Designing a minibinder against a YlxR domain-containing protein

The target is a YlxR domain-containing protein from the Terrabacteria group.

Target sequence: MKPNYRRCISCRKVGLKQDFWRIVRVFPSGKVQLDEGMGRSAYICPQVTCLQAANKKNRLGRSLQASVPEALYQTLWQRLAPSHHQNQIPG

Starting binder: MSGLSREELERIKRILPRIVDRLDSIIAILQSLGDSERVDRAVEMIRNIQFVLPMIYAEAERALQ

Modelled complex:
């Protein structure tokens, strides 16, 4: 039994790795990206309040010790947005 | 990566991400014990170790071409 626990940087909830979004500063480029890569990582619950806190308080940038591109936040906000189009139903 | 075979280099590349995952889990466990300066210091010590592991991974990739 190998628990894969992670902790949200915003609300501090502990859960399984798949319950969170992963943001990583990839070595050696220093690029900050979603989901994949080898480097320093931070985890956020996929919830509005957690994303708001990560953005407003720069918790994500402080945790990664890097600037977080605005496009990354825009992508995460899009993941949370209610669909106005039927083709966003997951397959 | 002096003296390592291709097979040994590929094993290193398979093992290192698993070590990083375990360190991330340890960080989560430490942070669940509460807020303290000692917990924060332990977490940062682990994150400093995590900085070294991607460097080793990149060296193994370079050696494999």
């Amino acid at each position: 039994m190998k628990p894969n626990y992670r902790r949200c940087i915003s609300c501090r909830k502990v859960g399984l790795k798949q319950d969170f979004w992963r943001i990583v500063r990839v070595f050696p480029s220093g690029k900050v990206q979603l989901d994949e890569g080898m480097g320093r990582s931070a985890y956020i619950c996929p919830q509005v309040t957690c994303l708001q806190a990560a953005n407003k308080k720069n918790r994500l940038g402080r945790s990664l010790q890097a600037s977080v591109p605005e496009a990354l936040y825009q992508t995460l906000w899009q993941r949370l947005a209610p669909s106005h189009h039927q083709n966003q139903i997951p397959g | 990566m002096s003296g390592l075979s291709r097979e040994e280099l590929e094993r290193i590349k398979r093992i290192l991400p698993r070590i990083v995952d375990r360190l991330d889990s340890i960080i989560a466990i430490l942070q669940s014990l509460g807020d303290s300066e000692r917990v924060d210091r332990a977490v940062e010590m682990i994150r400093n170790i995590q900085f070294v592991l991607p460097m080793i991974y990149a060296e193994a990739e370079r050696a494999l071409q």

All structures and effects on binding are computed by a model rather than measured.

Q: With the starting binder as the parent, what does A28V+P54M do?

A: The pair is predicted to boost binding greatly, and the variant becomes the parent. In the binder's first helix, Val28 keeps alanine's contacts with target Tyr5 and Arg6 but trades Arg7 for Val14. In the second helix, Met54 lies against target Phe27 and Met38, as proline does, and also reaches Gly39. Binder Phe51 gains contact with target Phe27, while links to target Tyr43, Arg7 and Arg12 are lost. Methionine may suit both the helix and this nonpolar patch better, but neither swap is tested alone.

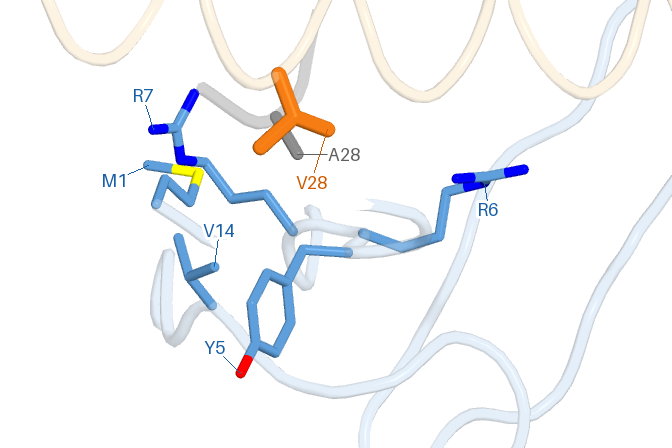
A28V near target Tyr5, Arg6, Arg7 and Val14, with the old side chain gray, the new one orange and target residues blue. Only one of the repeated predictions is pictured each time, with dashes for its possible hydrogen bonds; some don't hold up in repeat predictions, and the text doesn't count them.

Q: How does P17Y, in the first helix, fare?

A: This variant is predicted to bind more tightly and is the new parent. Proline and tyrosine both rest on target Met38, so the gain may come from a broader ring against the methionine, or from a more regular helix.

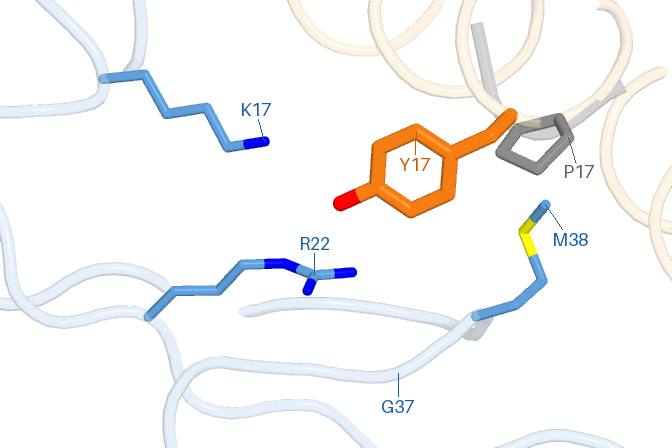
P17Y beside target Lys17, Arg22, Gly37 and Met38.

Q: What happens with V28D?

A: It is predicted to be very harmful, and the parent stays. Valine touches target Tyr5, Arg6 and Val14, whereas aspartate keeps only Arg6, and binder Asp24 stops packing against that arginine. Despite the positive charge nearby, this spot seems to prefer a nonpolar side chain.

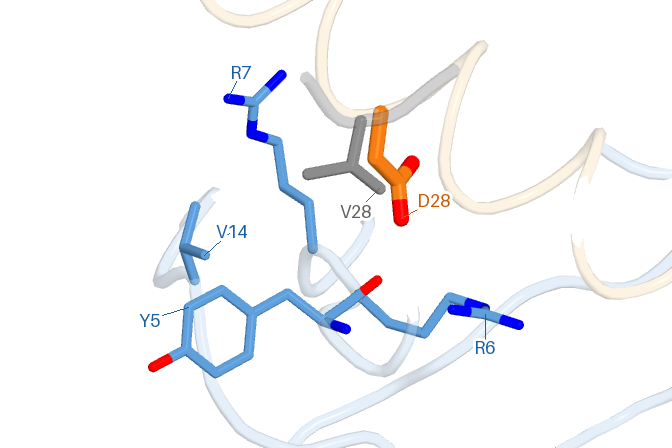
V28D among target Tyr5, Arg6, Arg7 and Val14.

Q: What about R47G+F51Y, both in the second helix?

A: The pair is predicted to be harmless but no improvement, so it is not kept. Glycine removes both the contact with target Arg40 and the repulsion between the two arginines, effects that may cancel. Binder Tyr51 meets target Phe27 as phenylalanine does.

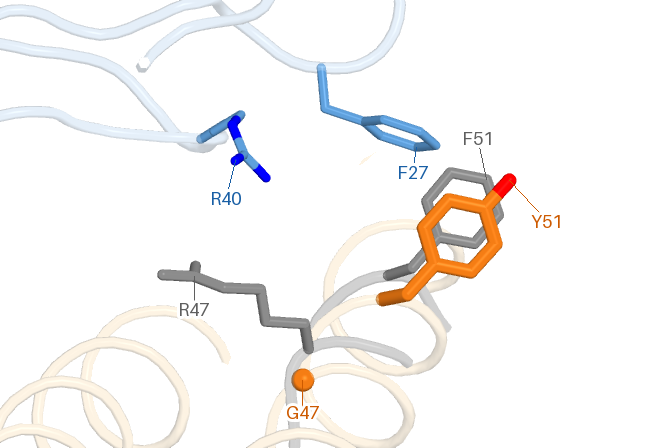
R47G+F51Y with target Phe27 and Arg40.

Q: How does D24L+Y57F compare with the parent?

A: It is predicted to bind far more weakly and is dropped. In the parent, Asp24 of the first helix forms a salt bridge with target Arg6, and Tyr57 of the second lies against target Met38. The variant docks differently, with its Leu24 on target Arg25, Pro28 and Gly30 and its Phe57 on target Phe27. The salt bridge may help hold the original orientation, though either swap could be responsible.

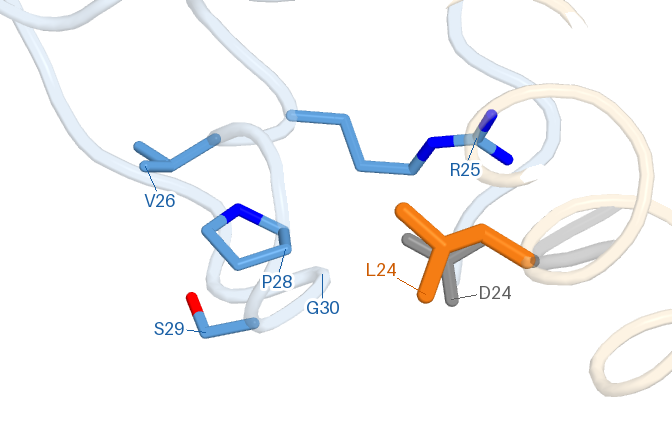
D24L near target Arg25, Pro28 and Gly30, with the old binder laid onto the new pose.

Q: What is the effect of D24E+R47L?

A: These swaps are predicted to diminish binding, so the parent stands. Binder Glu24 still touches target Arg6 but loses the salt bridge, and binder Leu47 leaves target Arg40. Since glutamate keeps the charge, side-chain length may matter at position 24.

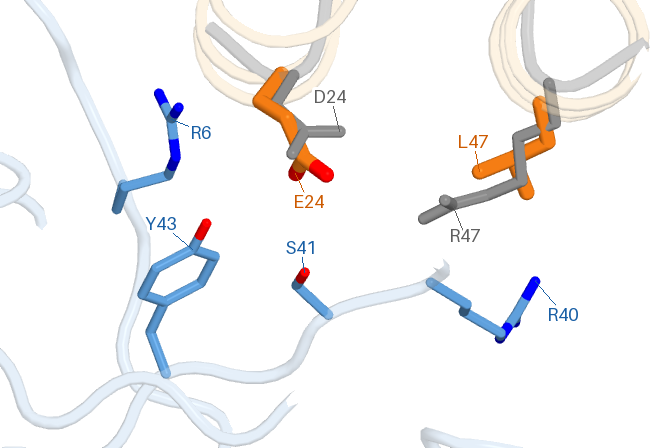
D24E+R47L with target Arg6, Arg40, Ser41 and Tyr43.

Q: What does Q31Y+F51I do?

A: Predicted binding is about unchanged, and the parent is retained. Binder Tyr31 keeps glutamine's contact with target Arg7 without its hydrogen bond, and binder Ile51 only grazes target Phe27. Neither that bond nor the ring at position 51 appears essential.

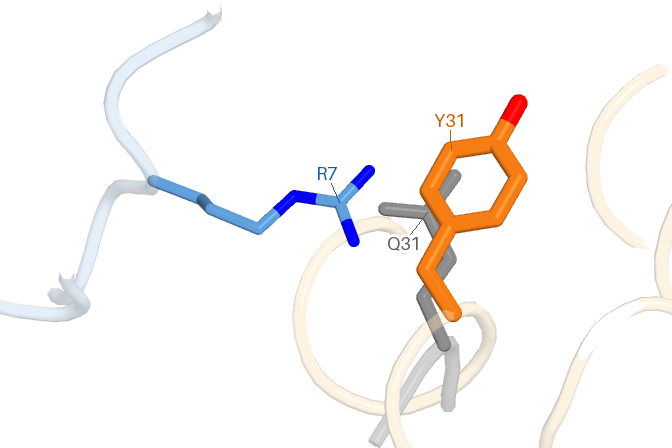
Q31Y next to target Arg7.

Q: How does R47M+M54R fare?

A: The pair is predicted to be harmful and is set aside. Binder Met47 loses touch with target Arg40. Binder Arg54 keeps the contacts with target Phe27, Met38 and Gly39 and adds a hydrogen bond to the Gly39 backbone. That bond may not repay the cost of putting a charge on a nonpolar patch.

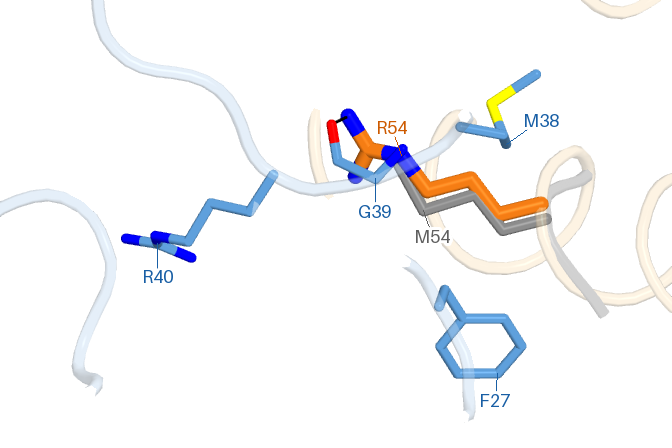
M54R against target Phe27, Met38, Gly39 and Arg40.

Q: What follows from D21R+R47P?

A: Much weaker binding is predicted, and neither swap is kept. The parent's Asp21, in the first helix, forms salt bridges with target Arg6 and Lys17 and a hydrogen bond with Asn4. Arginine gives these up and, although it bonds to target Tyr43, brings positive charge close to target Arg6 and Arg22. Binder Pro47 loses the contact with target Arg40 and may also distort the second helix.

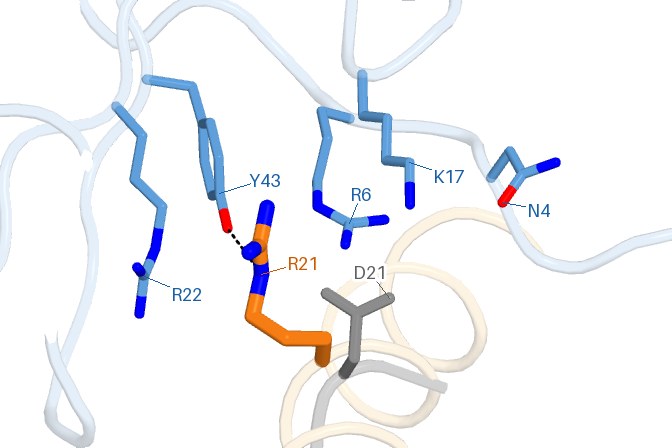
D21R among target Asn4, Arg6, Lys17, Arg22 and Tyr43.

Q: What happens with D24V+M54I?

A: The swaps are predicted to diminish binding sharply and are discarded. The variant has no reliable placement on the target, so its contacts cannot explain the result. Valine cannot replace the salt bridge from binder Asp24 to target Arg6, and branched isoleucine may fit target Phe27 and Met38 less well than flexible methionine.

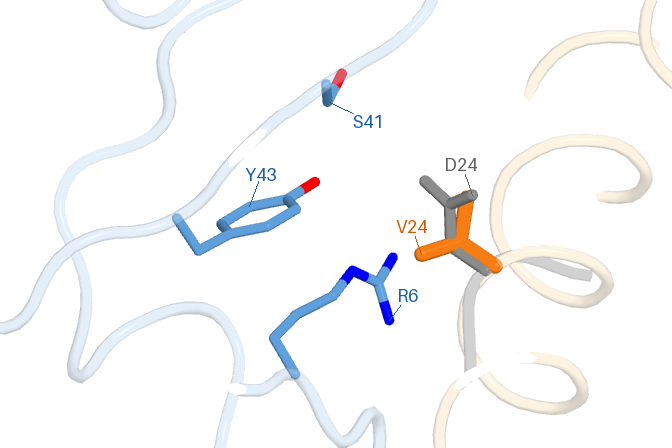
D24V near target Arg6, Ser41 and Tyr43, with the variant laid onto the parent's pose.

Q: And D21E+S25E?

A: This variant is predicted to bind more weakly, leaving the parent in place. Binder Glu21 retains the salt bridges but loses the hydrogen bond to target Asn4. Binder Glu25 bonds to the target Tyr5 backbone, as serine does, and lies against Asn4 and Tyr5, while binder Val28 loses that tyrosine. The longer side chains may disturb a close fit.

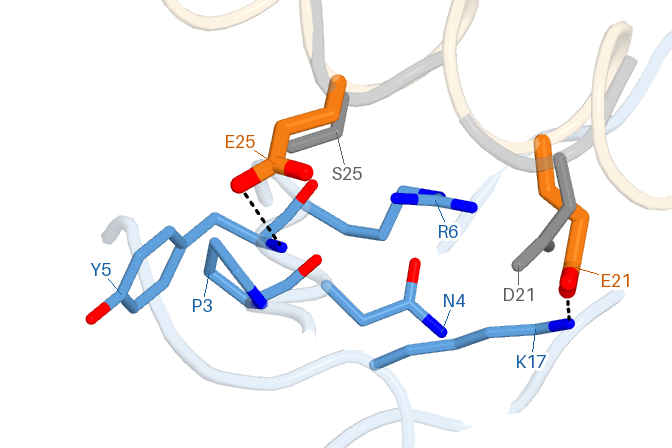
D21E+S25E with target Asn4, Tyr5, Arg6 and Lys17.

Q: What does L16Y+S25Y do in the first helix?

A: It is predicted to be very harmful and is not carried forward. Binder Tyr16 settles on target Met38, which leucine only brushes. Binder Tyr25 touches target Tyr5 but lacks serine's hydrogen bond to its backbone. New bonds form to target Arg7, yet binder Val20, Asp21 and Val28 lose their links to target Met38, Asn4 and Tyr5, respectively. The added bulk may unseat the helix.

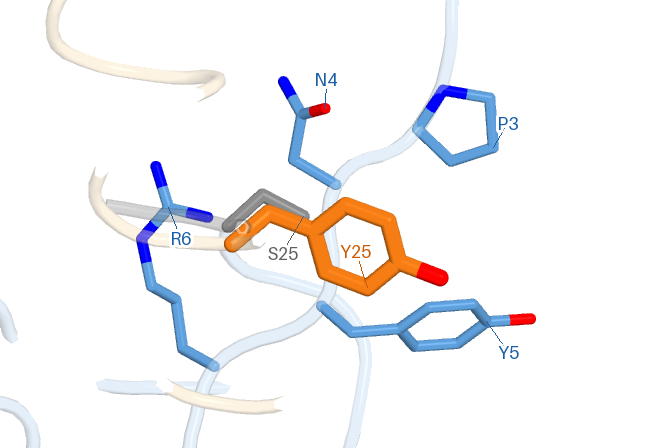
S25Y beside target Pro3, Asn4, Tyr5 and Arg6.

Q: How does A58L, in the second helix, compare?

A: Weaker binding is predicted, so alanine stays. Leucine keeps the contact with target Phe27 and adds Pro28, while binder Ser25 and Ile29 gain target Asn4 and Tyr5. These extra contacts do not explain the loss; perhaps the larger side chain crowds Phe27.

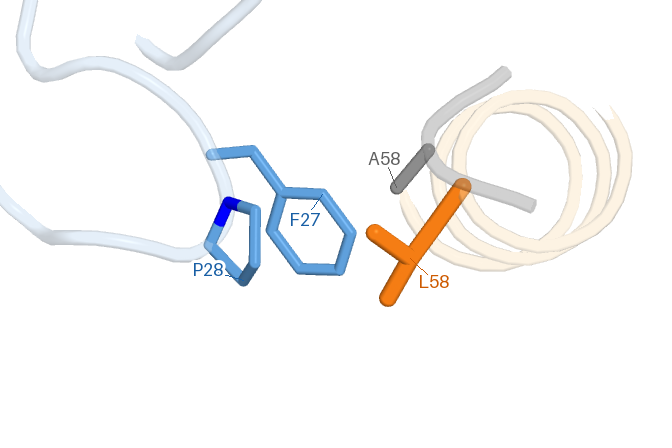
A58L against target Phe27 and Pro28.

Q: What is the effect of R47M+Y57Q?

A: The variant is predicted to bind much more weakly and is dropped. The model cannot place it with confidence, so its contacts are unknown. Since binder Arg47 gives way to glycine without net cost in an earlier pair, removing the Tyr57 ring from target Met38 is the likelier cause, though it is not isolated.

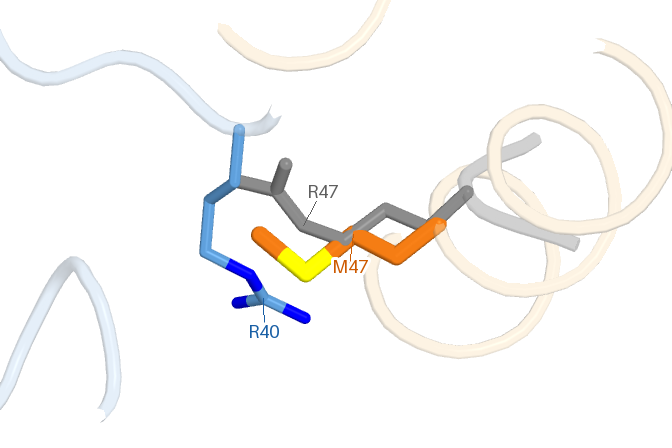
R47M next to target Arg40.

Q: What about D24A+M55V?

A: This pair is predicted to diminish binding greatly, and the parent remains. No dependable arrangement of the complex emerges. Alanine cannot form a salt bridge with target Arg6, and the shorter valine may not reach target Phe27 as binder Met55 does from the second helix.

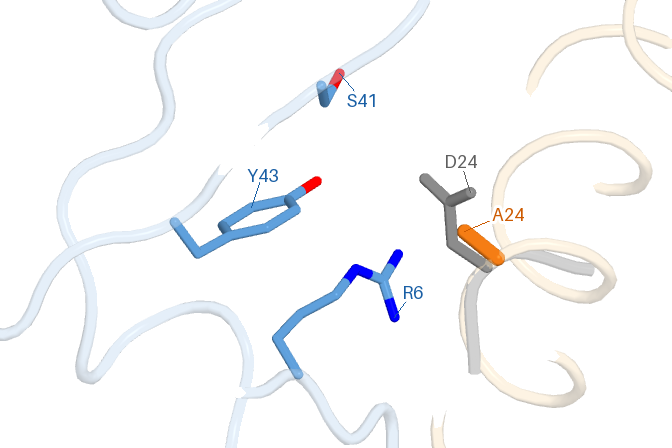
D24A near target Arg6, Ser41 and Tyr43, with the variant laid onto the parent's pose.

Q: What follows from V28A+N48G?

A: The pair is predicted to be helpful, and this variant becomes the parent. Binder Ala28 gives up target Val14 but keeps Tyr5 and Arg6. Binder Ser25 now nestles against target Asn4 and Tyr5, and binder Ile29 against Tyr5, so the smaller residue may let the helix sit closer. Position 48, in the second helix, has no lasting target contact before or after, though glycine could act indirectly. The return to alanine suggests that Met54 accounts for the first variant's gain.

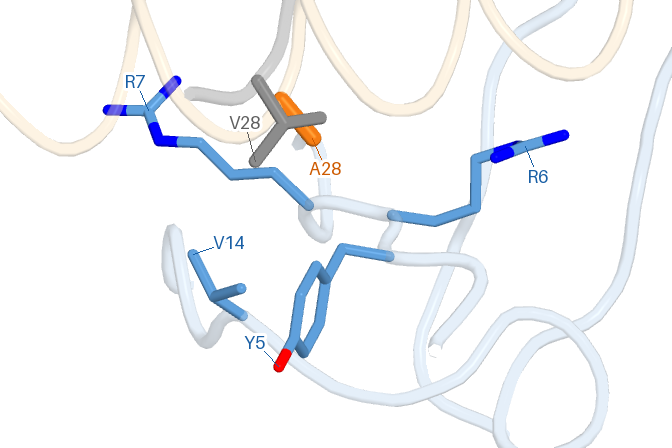
V28A among target Tyr5, Arg6, Arg7 and Val14.

Q: How does D35E, in the loop between the helices, fare?

A: It is predicted to be harmless, with no clear benefit, and is not adopted. Both acids form a salt bridge with target Arg12, and the loop probably accommodates the extra length.

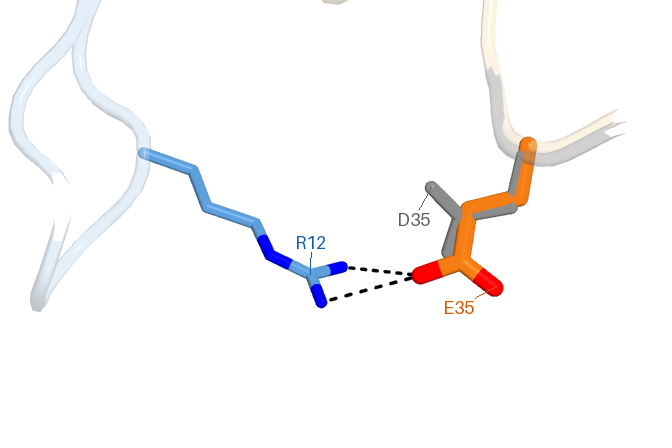
D35E next to target Arg12.

Q: What happens with D21N+D24E?

A: Far weaker binding is predicted, so the parent stands. The binder shifts, and its uncharged Asn21 loses target Asn4, Arg6 and Lys17, only skimming Arg22 and Gly37 through Gly39. Binder Glu24 leaves target Arg6 and Tyr43 for Arg40 and Ser41, and binder Ser25 trades target Asn4 and Tyr5 for a bond to Arg6. The two aspartates seem to hold the first helix in register.

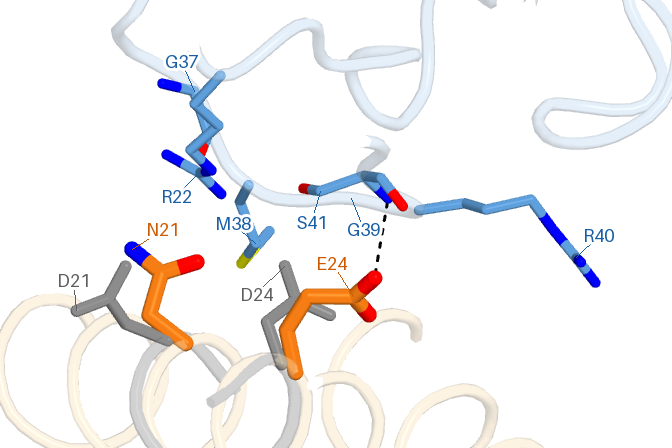
D21N+D24E near target Arg22, Met38, Arg40 and Ser41, with the old binder laid onto the new pose.

The best design overall carries P17Y+N48G+P54M and is predicted to bind far more tightly than the starting binder.

Final binder: MSGLSREELERIKRILYRIVDRLDSIIAILQSLGDSERVDRAVEMIRGIQFVLMMIYAEAERALQ

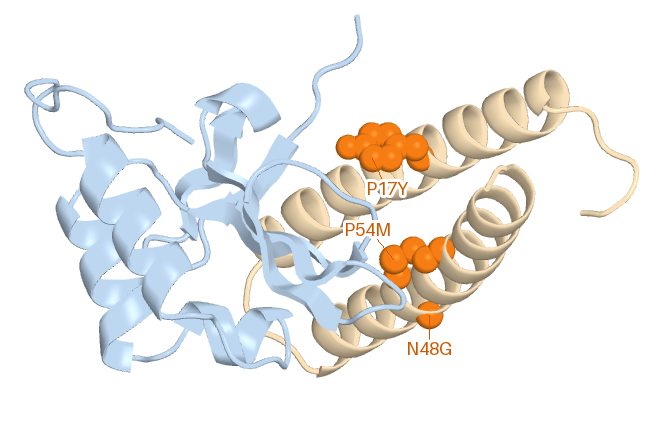
The final complex, with the target pale blue, the binder pale orange and the side chains that differ from the start as orange spheres.

The predictions favor a binder that serves two patches. For the basic patch around target Arg6 and Lys17, they favor aspartates at binder positions 21 and 24; every variant replacing either fares worse, although each also carries a second swap. Beside target Tyr5, they favor a small hydrogen-bonding residue at position 25 and a small nonpolar one at 28. For the nonpolar patch at target Phe27 and Met38, they favor tyrosine at 17, methionine at 54 and alanine at 58, with less direct support for keeping binder Met55 and Tyr57.

Binder positions 31, 35 and 51 appear tolerant of the swaps tried. The predictions argue against charge at 28 and probably 54, positive charge at 21, longer acids at 21 and 24, and extra bulk at 25 or 58.